# Designing a minibinder against a DUF1492 domain-containing protein

An arginine sat amid the hydrophobic side chains of the binding site on the target, a DUF1492 domain-containing protein, offering both a positive tip and an aliphatic stem. Facing it was a two-helix minibinder of 63 residues. All structures and binding changes described here came from computation, and none was checked by experiment.

Target sequence: MLNQEVEPIKEEGVKVTAKEYLLQIKEQKQNIRKQEEYIQRLRDSLTIAGISYDKERIQSSPDPDKFAKIFGQIDEEEQRLEDMKTRFVNTRVKIINQIHQLAEEKHQNVLYLVYVDDKTLKKASQEMCFSYEYVKELHGAALQAFDLMFPPQSA

Starting binder: NDSEDNFYEEASKVLSALKEAAASAAKSGGSKSRRLLRWLISNIIFVIEFLEEDRRRRRRRRR

Modelled complex:
């Protein structure tokens, strides 16, 4: 069981911090890439399992039920991948809209650079023309402002 | 096949909504609207590039 839902984060559950919520853009993209790799390994297993392996038949005869099982699994995992990609695009757009609603432009900028553009605080400070130490403080304040404006325990 | 069509349909709806918001921001003028427009355009570019990369990755998987 891939544990993407280990916490049923609901209105009565554990509160998600603004940082954890904003990190989901990076996490969802990573999960999409991992899911793609998993599906490719499933497809490779069909090739290796001997649709037409010419190396002197060093394997046993293939089991037709095993091929049908793997095809079914690929279909299921492809459907899951499509749902993950749809959720990722929607989540990214939603988060950018939320960041834009913050009152302070400096808060908007630091959160966008770090969580949407995936930049380190050091790179963000260079782009904003602020000291690294100031941007660290700004980042903390921006997360507090985000949490105050969007306080639901579920994201 | 249906699952692939669903993603592209949903992404197309998101892209349309972003373009409508960008057109509205462009009409308003002012510094706040230009900043919103910049962010919306960045999102539009992201979605387009994500879709193009996705089609390329699907061609590789289907080999």
């Amino acid at each position: 069981m891939l544990n993407q839902e280990v916490e049923p984060i609901k209105e009565e559950g554990v509160k998600v911090t603004a940082k954890e919520y904003l990190l989901q853009i990076k996490e969802q993209k990573q999960n999409i890439r991992k899911q793609e790799e998993y599906i490719q390994r499933l497809r490779d297993s069909l090739t290796i399992a001997g649709i037409s392996y010419d190396k002197e038949r060093i394997q046993s005869s293939p089991d037709p039920d095993k091929f049908a099982k793997i095809f079914g699994q690929i279909d299921e995992e492809e459907q899951r991948l499509e749902d993950m990609k749809t959720r990722f695009v929607n989540t990214r757009v939603k988060i950018i809209n939320q960041i834009h609603q913050l009152a302070e432009e400096k808060h908007q900028n630091v959160l966008y650079l770090v969580y949407v553009d995936d930049k380190t605080l050091k790179k963000a400070s260079q782009e904003m023309c602020f000291s690294y130490e100031y941007v660290k403080e700004l980042h903390g304040a921006a997360l507090q402002a985000f949490d105050l404006m969007f306080p639901p325990q579920s994201a | 096949n249906d699952s692939e069509d669903n993603f592209y349909e949903e992404a197309s709806k998101v892209l349309s909504a972003l373009k409508e918001a960008a057109a509205s921001a462009a009409k308003s003028g002012g510094s706040k609207s230009r900043r919103l427009l910049r962010w919306l355009i960045s999102n539009i570019i992201f979605v387009i590039e994500f879709l193009e990369e996705d089609r390329r990755r699907r061609r590789r998987r289907r080999r």

That arginine, target Arg92, lay beside a hydrophobic strip formed by Phe88, Val89, Val93 and Ile96. Target His100, Glu105 and Tyr112 marked one end of the site, and a charged region around target Lys85 the other. Each mutant was made from the best binder so far, the parent sequence, and compared with it.

## The hydrophobic strip and its borders

The first mutant, F7M/L18I/L36Y/D54Q, was predicted to impair binding. In the parent sequence, binder Phe7 lay against target Lys85, Thr86 and Val89, the two leucines touched target Val93 and His100, and binder Asp54 formed a salt bridge with target Lys85. Glutamine could not supply that charge, but the mutant had no reliable modelled placement, so the cause remained open.

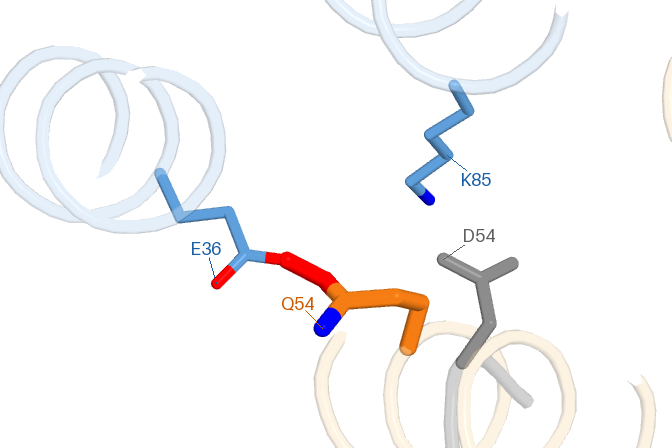
D54Q is shown with the old side chain in gray, the new in orange, and target Glu36 and Lys85 in blue. Here and below, any dashes link polar atoms that lie close in one sampled model; a bond that most other predictions lack is treated as absent in the text.

F7L with F50A was predicted to impair binding severely. Both binder phenylalanines had covered target Lys85 and Val89, with Phe50 also reaching target Phe88. No convincing complex emerged, plausibly because the smaller side chains buried too little of this surface.

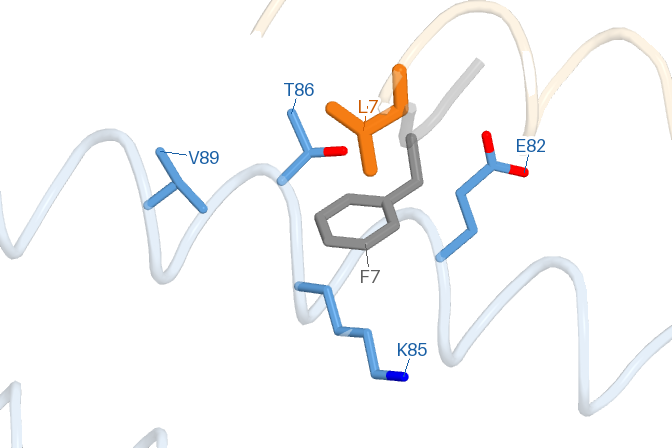
F7L is shown with target Glu82, Lys85, Thr86 and Val89.

A large impairment was also predicted for E10A, L36V, R57H and R61F together. Binder Glu10 and Leu36 had touched target Thr86 and His100, while the two arginines paired with target Glu36 and Glu78. Losing those salt bridges may have mattered, although the mutant's own contacts could not be established.

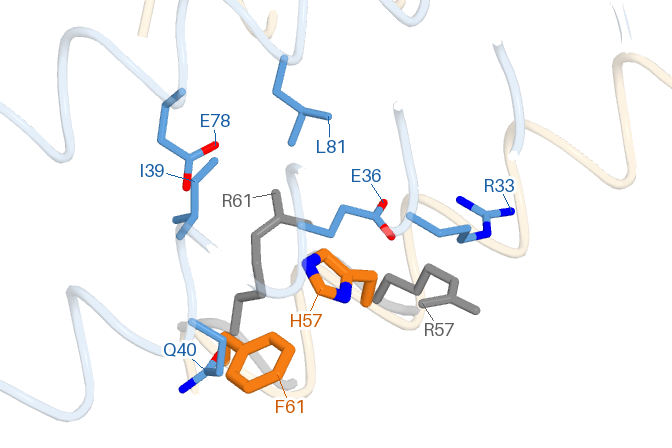
R61F and R57H, overlaid on the parent's pose, appear with target Arg33, Glu36, Ile39, Gln40, Glu78 and Leu81.

Combining S3A, F7M and E53A was predicted to impair binding. Binder Ser3 and Glu53 had only grazed target Gln79 and Arg33, making the loss of the well-packed Phe7 ring the likeliest explanation. Without a dependable structure, that remained an inference.

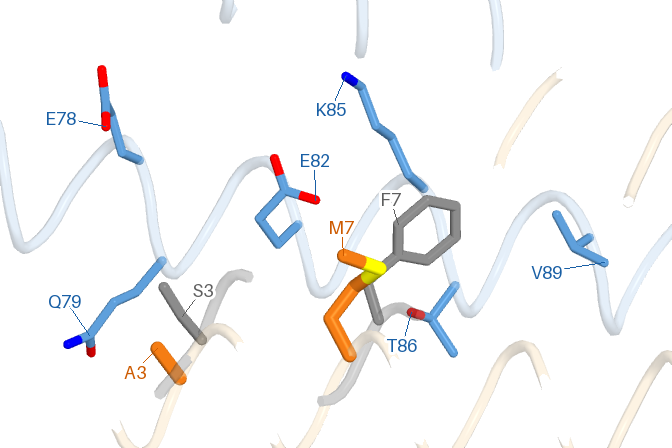
F7M and S3A appear beside target Glu78, Gln79, Glu82, Lys85, Thr86 and Val89.

## Around target Arg92

F46Y with D54S was predicted to leave binding about the same, and the starting design remained the parent sequence. Binder Tyr46 still lay against target Arg92 but exchanged packing on target Phe88 for a hydrogen bond to target Lys29. Binder Ser54 hydrogen-bonded to target Glu36 in place of the salt bridge to target Lys85. The binder also shifted, gaining packing on target Ile96 and Val89 while its first helix lost contact with target Lys85 and Thr86. Gains and losses apparently balanced.

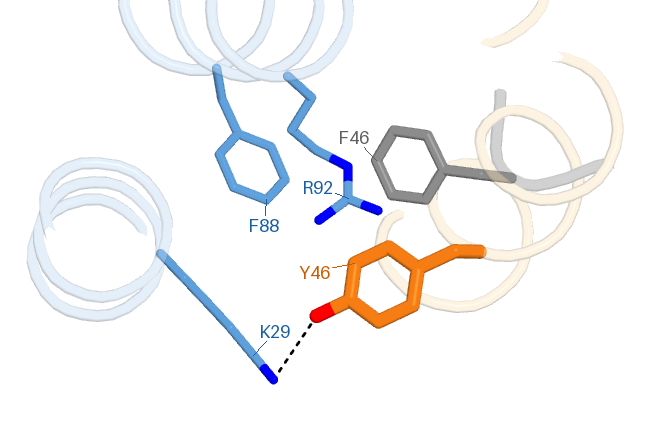
F46Y is shown with target Lys29, Phe88 and Arg92.

The mutations E4A, N43D and V47I were predicted to improve binding, and all were carried forward. Binder Asp43 turned a hydrogen bond with target Arg92 into a salt bridge and added a hydrogen bond to target Tyr112. Binder Ile47, one carbon larger than valine, settled against target Val89, while position 4 gave up only a faint contact with target Glu82. Charge pairing and fuller packing could both have contributed.

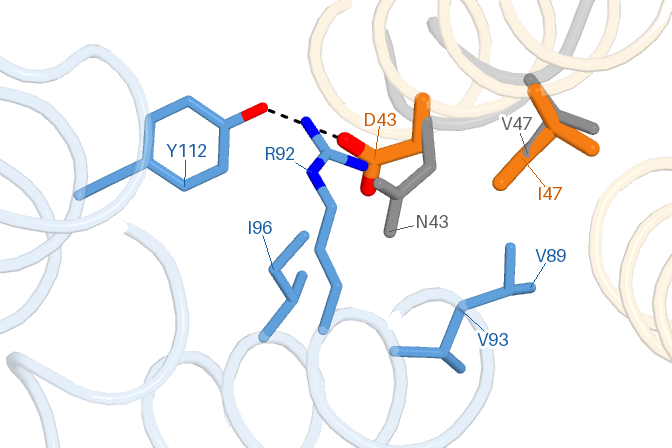
N43D and V47I are shown among target Val89, Arg92, Val93, Ile96 and Tyr112.

On this new parent sequence, R35G with F46E was predicted to impair binding greatly. Binder Arg35 had paired with target Glu105 and hydrogen-bonded to target Asn109, and binder Phe46 had covered target Phe88 and Arg92. The mutant could not be placed with confidence. Glycine removes the side chain and tends to destabilize helices, while a carboxylate probably suited the aromatic neighbor poorly, despite the nearby arginine.

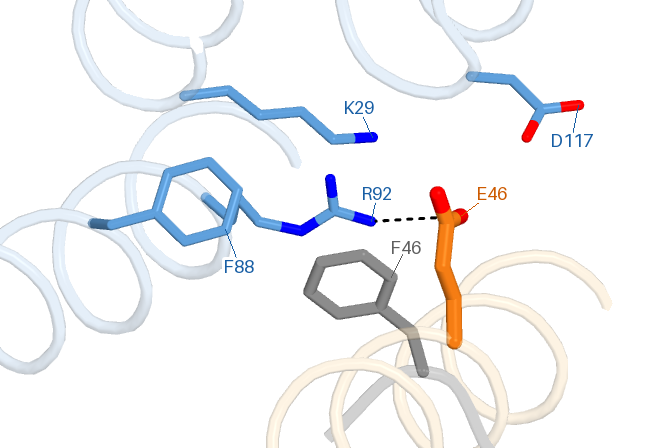
F46E appears with target Lys29, Phe88, Arg92 and Asp117.

## Charged residues at the rim and center

Binding was predicted to improve with N6R and K32A, which both entered the parent sequence. Binder Asn6 had merely brushed target Thr86, whereas the longer, positive arginine formed a salt bridge with target Asp83. Binder position 32 made no lasting contact in either form, though alanine may have favored the helix. The new ion pair was a plausible contributor, but other contacts moved too, including the loss of one between binder Arg58 and target Glu82.

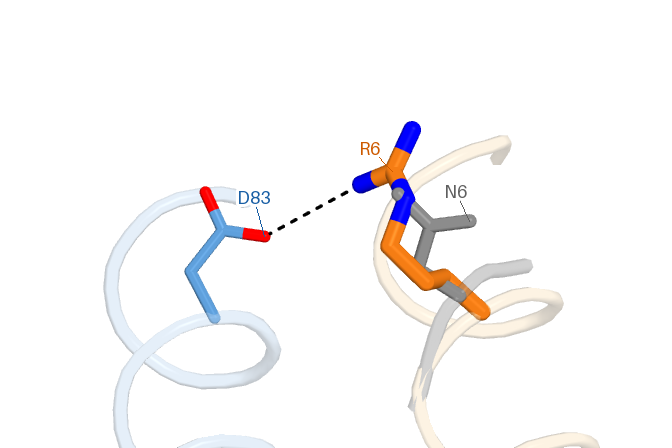
N6R is shown beside target Asp83.

The L18P/E53P/D54E mutant was predicted to impair binding sharply. Binder Leu18 had lightly touched target Val93, and binder Glu53 and Asp54 had paired with target Arg33 and Lys85. No trustworthy arrangement was found. Proline lacks the backbone hydrogen that helices use for bonding, so placing one in each helix probably disturbed the scaffold.

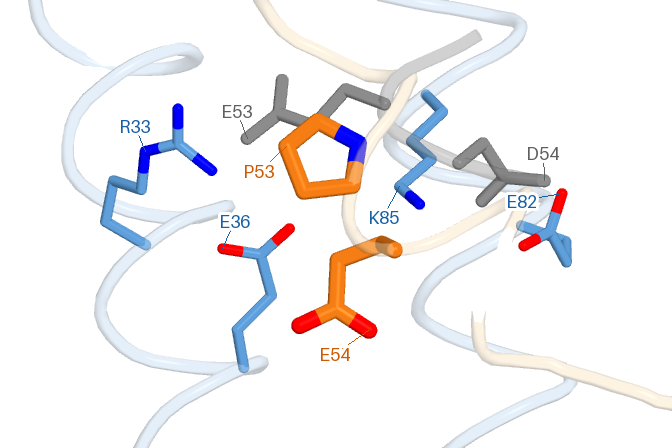
D54E and E53P appear with target Arg33, Glu36, Glu82 and Lys85.

Together, V14I, K27R, S42K and D43E were predicted to improve binding and were retained. Binder Lys42 reached target Asp117 to form a salt bridge, where serine had only skimmed target Tyr112. Binder Glu43 lost the hydrogen bond to that tyrosine, but its longer chain packed against target Arg92 while keeping the ion pair. Binder Ile14 held target Val89 but no longer Val93, and binder Arg27 made no steady contact. The contacts pointed toward positions 42 and 43, without isolating either.

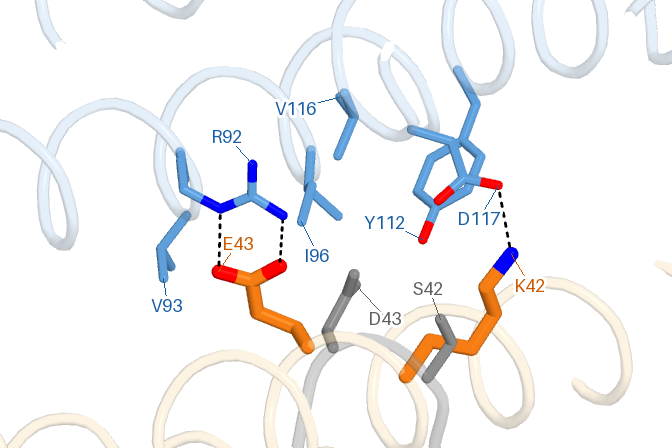
D43E and S42K are shown with target Arg92, Val93, Ile96, Tyr112, Val116 and Asp117.

For E43Q with D54N, the prediction was strongly impaired binding. Both binder amides kept their partners, target Arg92 and Lys85, but hydrogen bonds replaced salt bridges. Because size hardly changed, lost charge was the likely cause. The earlier tolerance of D54S, in another background, suggested that position 43 mattered more.

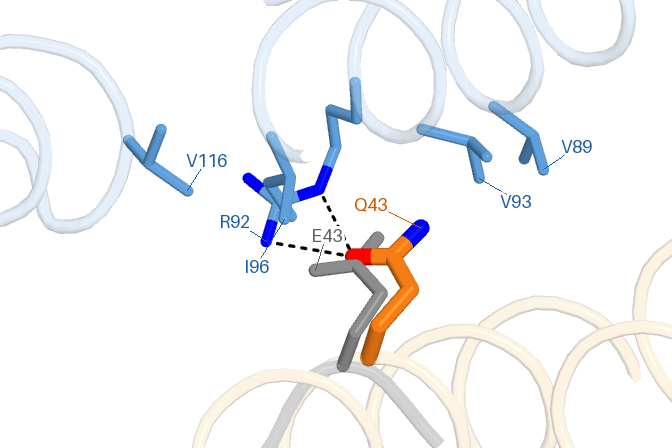
E43Q appears among target Val89, Arg92, Val93, Ile96 and Val116.

## The flanks near target His100 and Thr86

A11M, L36F, R61K and R62A were predicted to improve binding, giving the next parent sequence. Binder Met11 reached target Thr86 and Val89, which alanine had not, while binder Phe7 and Glu10 ceased packing on that threonine. Binder Phe36 presented a ring to target His100 in place of leucine. Binder Lys61 stayed against target Arg43 but lost the salt bridge to target Glu78, and binder Ala62 just grazed target Asp54. Added hydrophobic contact may have outweighed the lost pair.

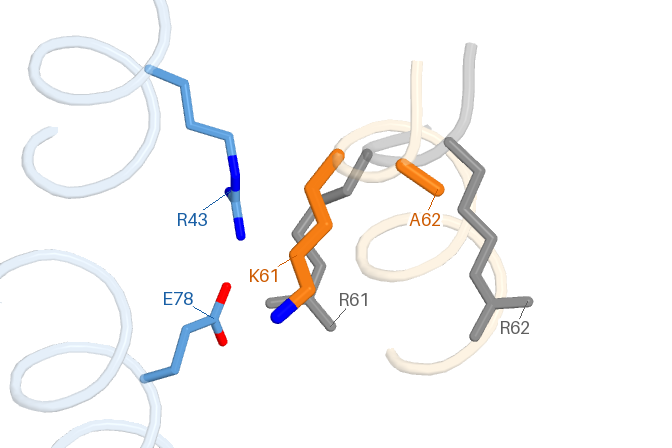
R61K and R62A are shown with target Arg43 and Glu78.

The combination F7H/R35K/W39Y was predicted to impair binding severely. Binder Trp39 had nestled among target Ile99, His100, Gln108 and Tyr112, binder Arg35 had engaged target Glu105 and Gln108, and binder Phe7 had rested on target Glu82 and Lys85. The mutant yielded no reliable complex, perhaps because both flanks were disturbed at once.

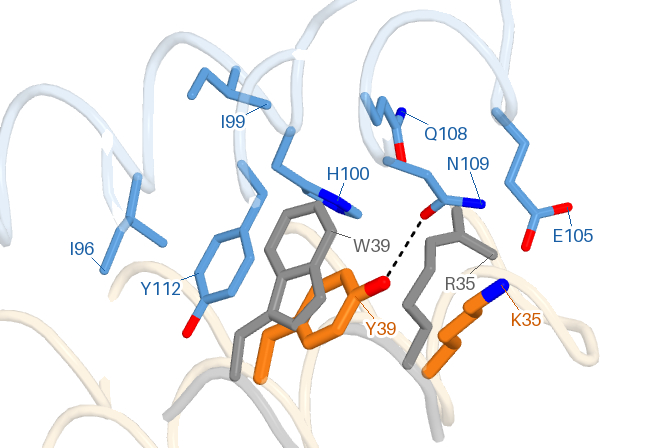
W39Y and R35K appear with target Ile99, His100, Glu105, Gln108 and Tyr112.

Predicted binding was also heavily impaired by R35T, K42P, F46L and F50L. Binder Thr35 kept only a hydrogen bond to target Glu105, and binder Pro42 gave up the salt bridge to target Asp117 while probably straining the helix. The leucines still touched target Arg92 and Lys85, but neither reached target Phe88. Salt bridges from binder Glu53 and Asp54 vanished as well, so no single mutation could be blamed.

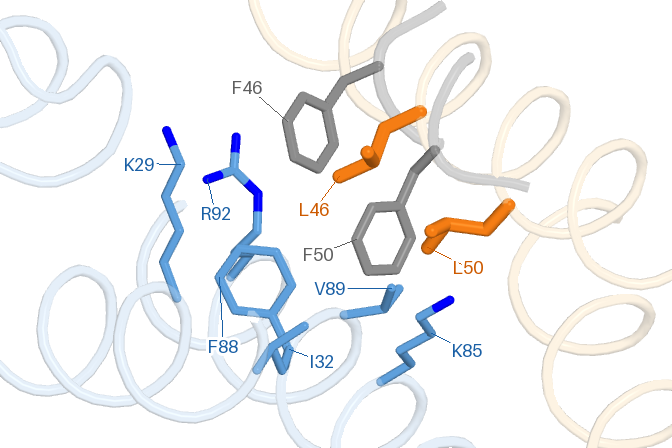
F50L and F46L are shown with target Lys29, Ile32, Lys85, Phe88, Val89 and Arg92.

When E10Y accompanied R35K and W39Y, the mutant was predicted to impair binding. Binder Tyr10 gained packing on target Thr86 and Asn90, with a hydrogen bond to the latter. However, binder Lys35 scarcely reached target Glu105, and binder Tyr39 lost target Ile99, His100 and Gln108, although it kept target Tyr112 and hydrogen-bonded to target Asn109. These seemingly conservative mutations apparently could not match the reach of arginine and the breadth of tryptophan.

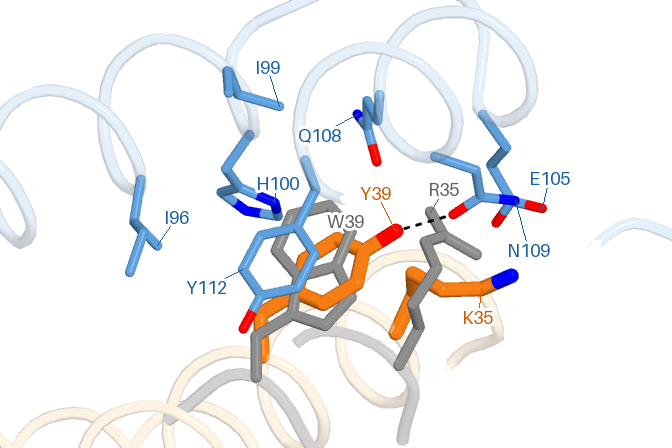
W39Y and R35K are drawn among target Ile96, Ile99, His100, Glu105, Gln108, Asn109 and Tyr112.

## The binder's termini and the central ion pair

M11F, R57L and K61D were predicted to impair binding. Binder Phe11 touched the same residues as methionine had. Binder Leu57 lost the salt bridge to target Glu78 and most of the contact with target Glu36. Binder Asp61 paired with target Arg43 but also sat near the negative target Glu78. In this patch of mixed charges, relieving one repulsion seemed to create another.

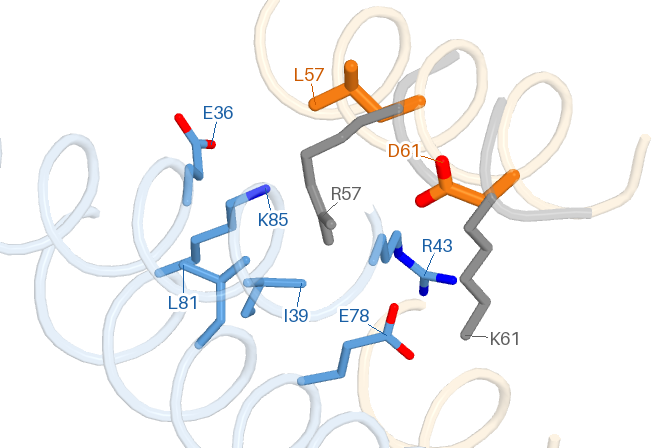
K61D and R57L appear with target Glu36, Ile39, Arg43, Glu78, Leu81 and Lys85.

The S3R/F36M/E43D/R58Q mutant was predicted to impair binding greatly. Binder Arg3 gained salt bridges to target Asp75 and Glu82, binder Gln58 lost the one to target Glu82, and binder Met36 stayed on target His100. Binder Asp43 still paired with target Arg92 but no longer packed against it. Aspartate had served in earlier parent sequences, and these contacts did not fully explain so large a change.

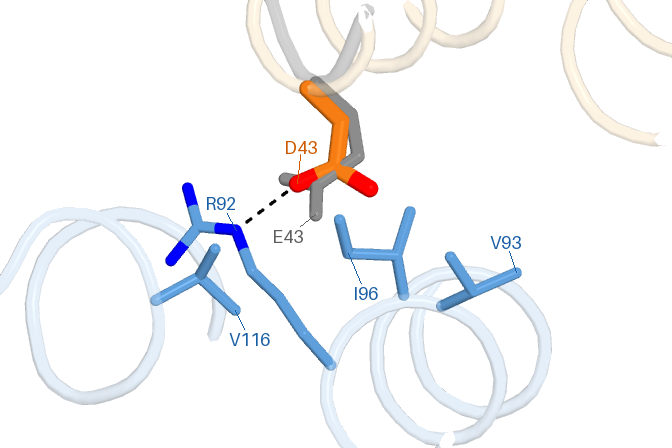
E43D is shown with target Arg92, Val93, Ile96 and Val116.

With R35Q, E43D, E53G and K61E, binding was again predicted to be strongly impaired. Binder Gln35 and Gly53 lost the salt bridges to target Glu105 and Arg33, and binder Asp43 again lost packing on target Arg92. Binder Glu61 paired with target Arg43 at the price of lying near target Glu78. These losses probably accumulated, with glycine perhaps also loosening the helix.

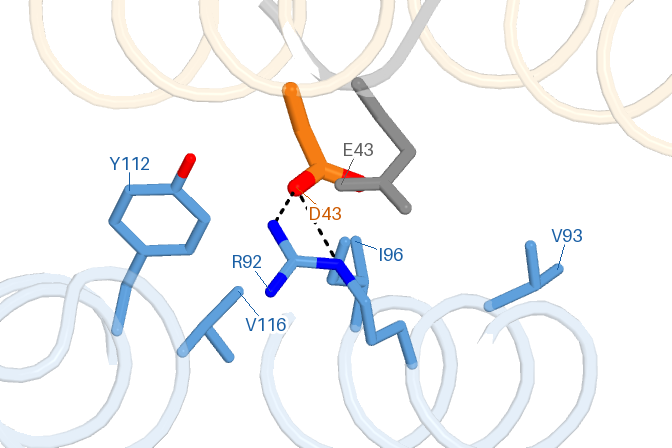
E43D appears beside target Arg92, Val93, Ile96, Tyr112 and Val116.

## The whole interface

The best design was the parent sequence established by A11M/L36F/R61K/R62A, and it was predicted to bind far better than the start. It carried E4A, N6R, A11M, V14I, K27R, K32A, L36F, S42K, N43E, V47I, R61K and R62A.

Final binder: NDSADRFYEEMSKILSALKEAAASAARSGGSASRRFLRWLIKEIIFIIEFLEEDRRRRRRKAR

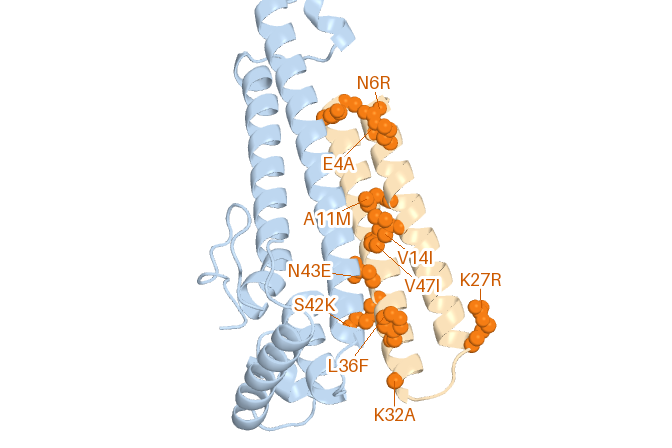
The final complex shows the target in pale blue, the binder in pale orange, and side chains changed from the start as orange spheres.

The predictions favored broad hydrophobic coverage. Binder Phe46 and Phe50 lay over target Phe88, binder Phe7 against target Lys85, and binder Trp39 and Phe36 beside target His100. Binder Met11, Ile14 and Ile47 surrounded target Val89, with binder Leu18 on target Val93.

They also favored matched charges with enough reach: binder Glu43 for target Arg92, binder Arg35 for target Glu105, and binder Lys42 for target Asp117. Farther along, acids at binder positions 53 and 54 met target Arg33 and Lys85, and arginines at 57 and 58 met target Glu78 and Glu82.

Because mutations came in groups, these preferences were inferred from combinations. On that evidence, the predictions favored avoiding smaller replacements for the aromatic residues, neutral replacements for the central acid, acids near target Glu78, and proline or glycine within the helices.